Biochemist: What surface does this minibinder cover?

Structural biologist: A largely helical face of a nucleotidyltransferase domain-containing protein from Peribacillus, along with neighbouring loops and strands. All structures and binding changes here are computed, not measured.

Biochemist: The target sequence is: MGFVSKHLERDESLPKHRDVILKNALKDLKTDSNVLAIYLGGSLAKGNIDNYSDVDLHTIVTSEKKSDFIKDKKNRAKNWGEVLFYEDFNPFSPVVVTHYDCFVKVDSWYHSPNEIVPSIWLKGLKVLYDPTNIISNVIKKSSNLVYKPSSEEVEFWRGKLLAFIQNSIRACFD

The starting binder is: SKEKQLIQDMINAIEDQEDSLDAMANGEDDALEYLEKVKESISIGQTVAVQIVAVNPDLAKELLKMKSNEDLHNFLSKRL

This is the structural model for those sequences.
Amino acid sequence: MGFVSKHLERDESLPKHRDVILKNALKDLKTDSNVLAIYLGGSLAKGNIDNYSDVDLHTIVTSEKKSDFIKDKKNRAKNWGEVLFYEDFNPFSPVVVTHYDCFVKVDSWYHSPNEIVPSIWLKGLKVLYDPTNIISNVIKKSSNLVYKPSSEEVEFWRGKLLAFIQNSIRACFD
Amino acid sequence: SKEKQLIQDMINAIEDQEDSLDAMANGEDDALEYLEKVKESISIGQTVAVQIVAVNPDLAKELLKMKSNEDLHNFLSKRL
């Protein structure tokens, strides 16, 4: 059996493992007629990709089925790879944060179409599937928005590095 | 060694995050690029931390005692 020790060594194949997980996710999600669009956020959307970059995956689903996607999010994530653990799992939130045994982390979000409005968070995202142009129009409207953080917001993010590291370590031991 | 590489990678993530926070705070225009780099540094730190648990769980337990990014950076720098 392949195993965790193969991934214990820092490995230039992490981007390849990430691509496999993403490919599996897209194949799985695109087969569901209630999936309307799929996009990437975060660092993978462009520019500053690192070997350790995680997958920030966003799926727009029909409003009628959003609660069902949220209920099934953990089980669906198991179809994309071998799960090591789930971080801070909340069955009612729209996100599941999955750590796979190849050390890839995937944040998988579910949205309804009416939640997708112009915002700074939609600037520079990467569209993976948008057959009816739900996302394309909102990206265009988002492109001129400017993000200027307060000093309080900067300090909030400063505190998140250690906090998130410690949360991940605790999850491994629990 | 794998452990020393992971320690160096976490140090790099802390330093990169600090640089990105400074750019985010001091930028004249749209700071979204720097926020994304801040978030990237956090994700890298998490991924490295999970690997540290796998190779040296006792080191990982020491990381739970850290109180700040500076504390973490100092602790890890001593172990290179």

Taking that as our first reference, does A60I/L64K hold the target more firmly?

Structural biologist: It is predicted to hold just as firmly. Binder Ile60 adds target Ile169 to its Phe173 contact, while Lys64 keeps a backbone hydrogen bond to target Gln166 but loses Arg170. Gain and loss may cancel.

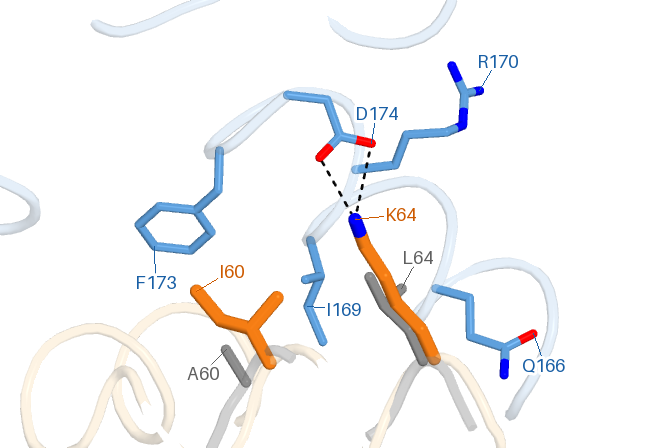
A60I/L64K near target Gln166, Ile169, Arg170 and Phe173, with old side chains gray, new ones orange and target residues blue. Only one of the repeated predictions is pictured each time, with dashes for its possible hydrogen bonds; the text follows the consensus of the predictions, so the two can differ.

Biochemist: Would E28A/E33Q bind better or worse?

Structural biologist: About the same, by prediction. Binder position 28 only grazes target Lys148, and 33 has no lasting contact, so these charges probably contribute little.

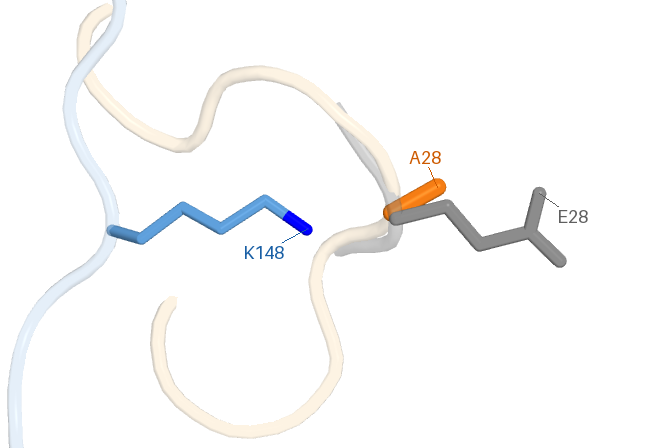
E28A beside target Lys148.

Biochemist: Does D30F/A60M outperform the reference?

Structural biologist: They are modelled to perform alike. Binder Phe30 gives up the aspartate's salt bridge to target Lys123 and hydrogen bond to Tyr147. Met60 reaches target Ile169, possibly compensating.

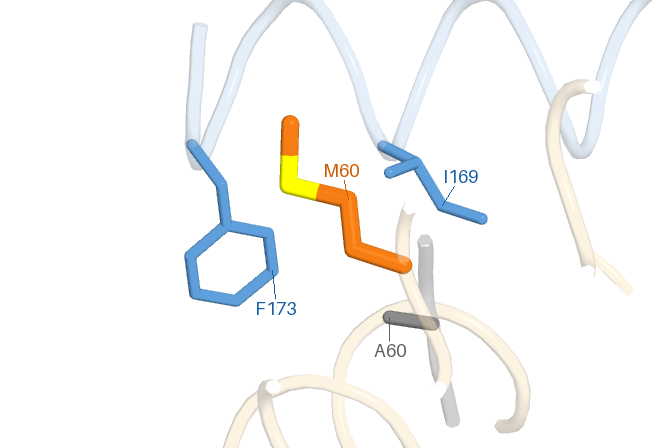
A60M near target Ile169 and Phe173, with the old binder overlaid on the new pose.

Biochemist: Would dropping T47N/M66L mean missing a better binder?

Structural biologist: Yes, predicted binding improves, making this the reference. Binder Asn47 stays against target Tyr52, and its amide adds a hydrogen bond to the Phe103 backbone. Leu66 retains its backbone bond to target Gln166 but loses Leu162. The added bond is the likelier cause, though neither substitution appears alone.

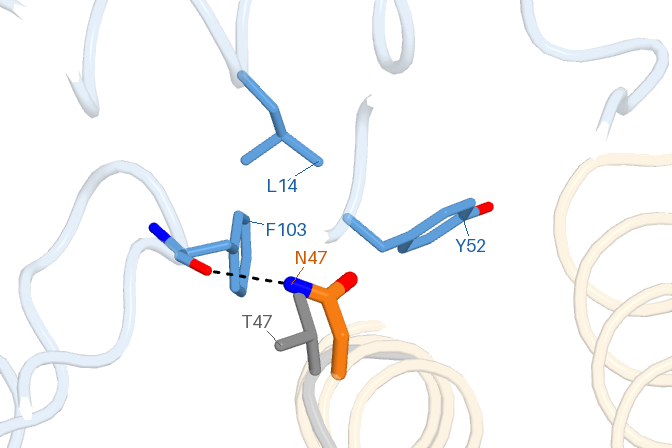
T47N among target Leu14, Tyr52 and Phe103.

Biochemist: Is the target held more firmly with A31E/E36R?

Structural biologist: No, the computed grip is similar. Binder Glu31 gains a salt bridge to target Lys148, but the backbone bond to Tyr147 goes. Arg36 bonds to the target's Lys123 backbone, yet sits near positively charged Lys46. Each looks like a trade.

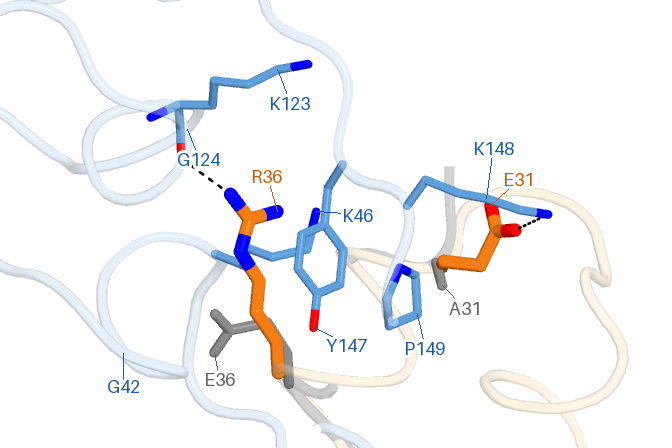
A31E/E36R near target Lys46, Lys123, Tyr147 and Lys148.

Biochemist: Is A49R/V53K better or worse than the reference?

Structural biologist: Far worse, in the prediction. Binder Arg49 and Lys53 hydrogen-bond to target Ser168 and the Cys172 backbone, respectively, but both lose Ile169. Long, charged side chains probably suit this hydrophobic patch poorly.

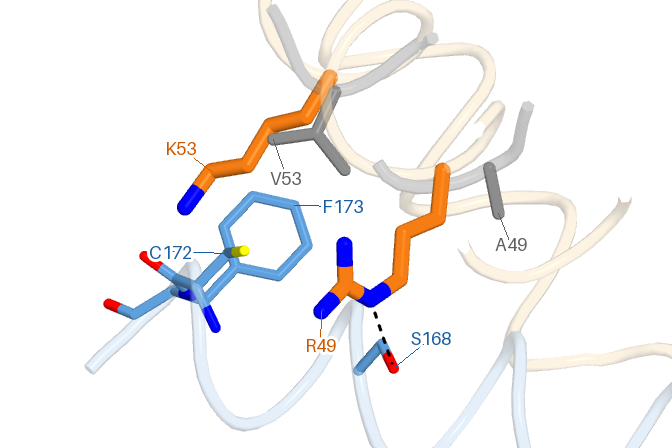
A49R/V53K near target Ser168, Cys172 and Phe173, with the old binder overlaid on the new pose.

Biochemist: Does D9Q/L64V beat the reference?

Structural biologist: No, it is predicted to underperform. Binder Gln9 loses the aspartate's salt bridge to target Arg10 and hydrogen bond to Tyr52. Val64 loses target Arg170, but so did Lys64 without a net penalty, which casts suspicion on position 9.

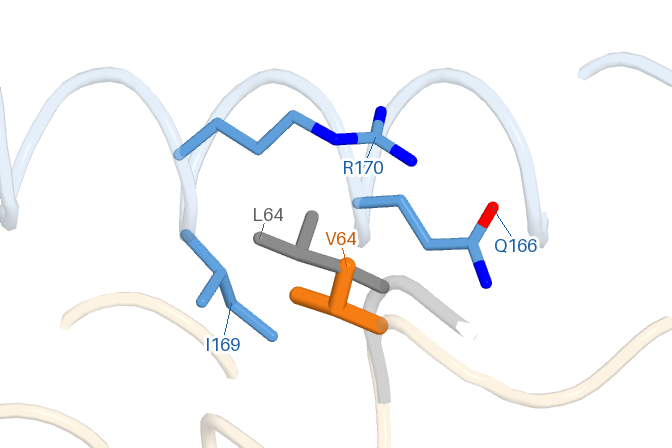
L64V near target Gln166, Ile169 and Arg170.

Biochemist: Would I lose a better binder by skipping D9A/S43E?

Structural biologist: No, expected binding declines. Binder Ala9 touches target Tyr52 but cannot pair with Arg10. Binder Glu43 bonds to the backbone of target Asp54 while bringing their negative charges together. Either could hurt.

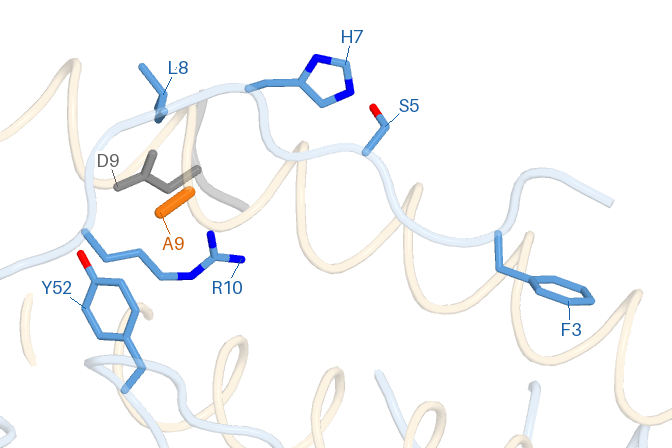
D9A near target Arg10 and Tyr52.

Biochemist: Does D9M/E18R tighten the grip?

Structural biologist: No, the modelled grip loosens. Binder Met9 lies against target His7, Arg10 and Tyr52 without the aspartate's polar bonds, and Arg18 forfeits the salt bridge to target Arg158. Hydrophobic contact apparently cannot replace those charge pairs.

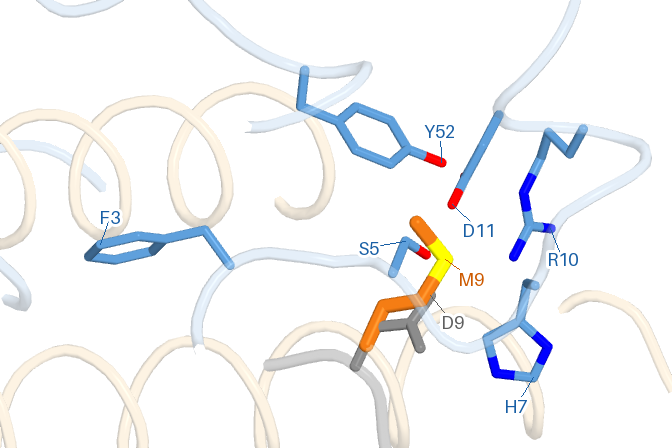
D9M near target His7, Arg10 and Tyr52.

Biochemist: Which way does I42T/Q46M move binding?

Structural biologist: It is predicted to weaken. The smaller, polar Thr42 of the binder keeps target Leu161 and Phe164 but loses Trp157 and Lys160. Met46 drops the glutamine's hydrogen bond to target Ser168. Both losses may matter.

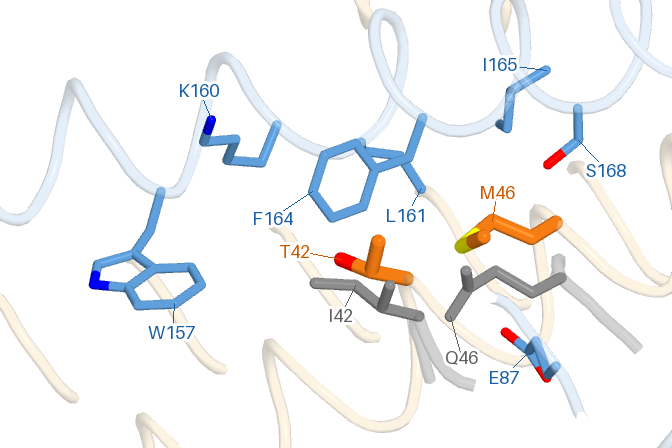
I42T/Q46M near target Trp157, Lys160, Leu161, Phe164 and Ser168.

Biochemist: Can E28D/K39I outperform the reference?

Structural biologist: Yes, by prediction, and it becomes the new reference. Binder Lys39 touched target Trp157, whereas isoleucine meets Trp121 as well, a natural fit for a hydrophobic side chain. Binder Glu36 also gains a salt bridge to target Lys46. Asp28 still just brushes target Lys148, so Ile39 seems the likelier contributor, though it is not isolated.

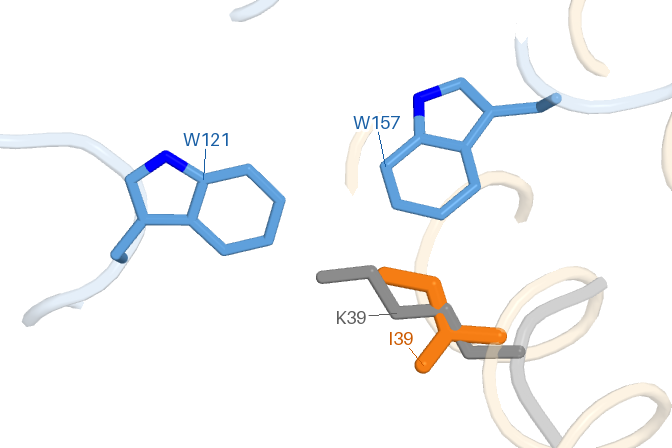
K39I beside target Trp121 and Trp157.

Biochemist: I'm tempted to drop L32G/E40Y. Would I miss an improvement?

Structural biologist: No, computed binding falls sharply. Binder Gly32 loses contact with target Lys123, and glycine may destabilize the helix. Tyr40 trades hydrogen bonds with target Ser43 and Ser53 for bonding to Asp50, seemingly a poor exchange.

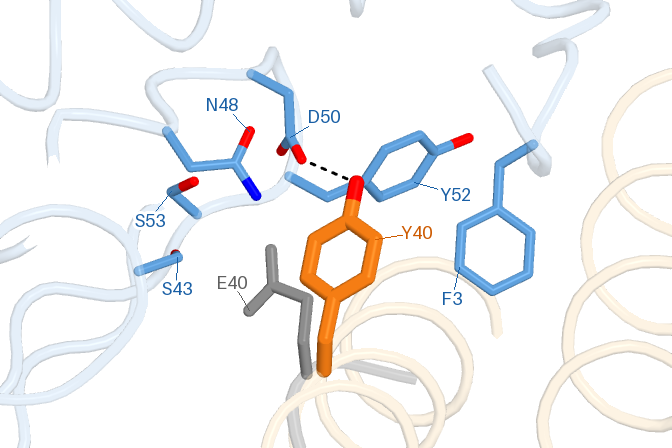
E40Y near target Ser43, Asp50 and Ser53.

Biochemist: Does N47L/L63F leave the target more firmly bound?

Structural biologist: Much less firmly, the prediction says. Binder Leu47 touches target Tyr52 and Lys105, but its side chain cannot hydrogen-bond to the Phe103 backbone. Phe63 keeps the leucine's contacts, although binder Val50 and Val53 lose target Cys172, so its bulk may contribute too.

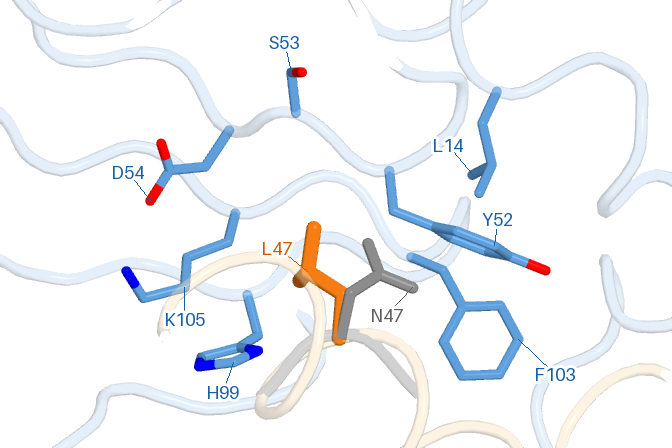
N47L near target Tyr52, Phe103 and Lys105.

Biochemist: Would K2E/N47F bind better or worse?

Structural biologist: Far worse, as modelled. Binder Glu2 shifts from target Arg10 to His7. Phe47 nestles against target Phe3, Leu14 and Tyr52, but the Phe103 bond goes, as does binder Asp9's bond to Tyr52. The ring may disturb that corner.

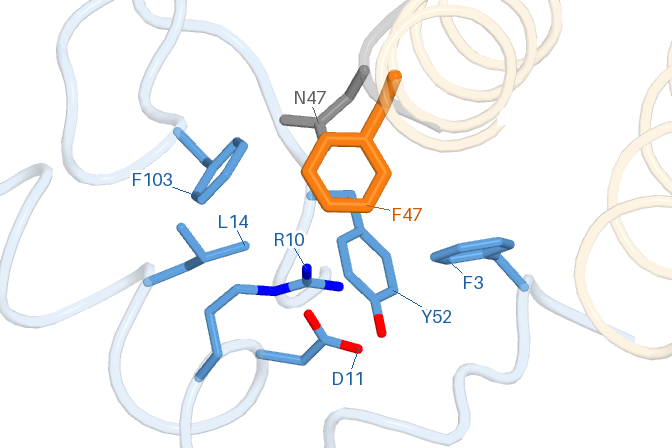
N47F near target Phe3, Leu14, Tyr52 and Phe103.

Biochemist: Does Q5F/N47K outdo the reference?

Structural biologist: No, it is expected to fall far short. Binder position 5 makes little contact either way. Lys47 gains a salt bridge to target Asp54 and a bond to the Tyr52 backbone, but abandons Phe103. Hydrophobic, aromatic and charged replacements all accompany large declines, suggesting a specific fit for asparagine, though each has a companion substitution.

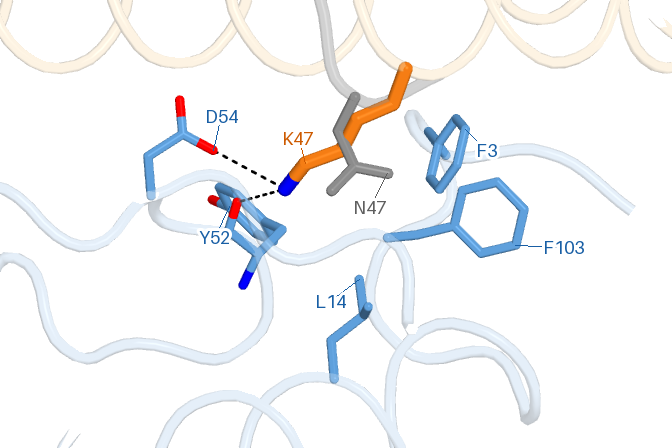
N47K near target Tyr52, Asp54 and Phe103.

Biochemist: Would omitting K2I/E40S cost me a better binder?

Structural biologist: No, predicted binding drops. Binder Ile2 scarcely reaches target Arg10, and Ser40 appears too short to bond with target Ser43 and Ser53. Tyr40 lost those bonds too, suggesting that glutamate matters here.

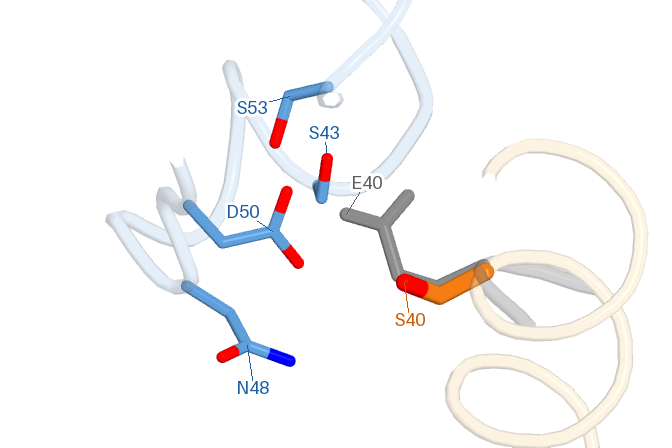
E40S near target Ser43, Asp50 and Ser53.

Biochemist: Which design comes out best overall?

Structural biologist: The one carrying E28D/K39I/T47N/M66L, predicted to bind far better than the start, with a confidently modelled interface.

Its sequence is: SKEKQLIQDMINAIEDQEDSLDAMANGDDDALEYLEKVIESISIGQNVAVQIVAVNPDLAKELLKLKSNEDLHNFLSKRL

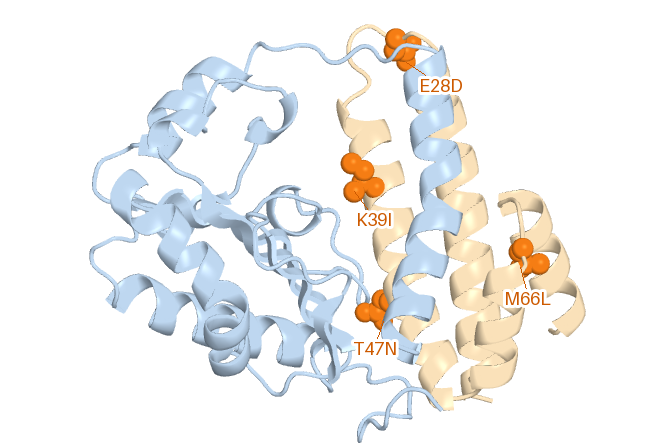
The final complex, with the target pale blue, the binder pale orange and substituted side chains as orange spheres.

Biochemist: So what does this target want from a binder?

Structural biologist: The predictions favor hydrophobic side chains along the binder's second helix: Ile39 against target Trp121 and Trp157, Ile42 against Trp157 and Phe164, and compact Ala49 and Val53 against Ile169.

They also favor well-placed polar groups: binder Asn47 for the target's Phe103 backbone, Asp9 for Arg10 and Tyr52, Glu40 for Ser43 and Ser53, and possibly Glu18 for Arg158 and Gln46 for Ser168. Binder positions 28, 33 and 60 look tolerant.

They disfavor charges on the Ile169 patch, an acid beside target Asp54, glycine at binder position 32, and trading those polar bonds for bulk. Since the substitutions come in pairs, each assignment remains an inference.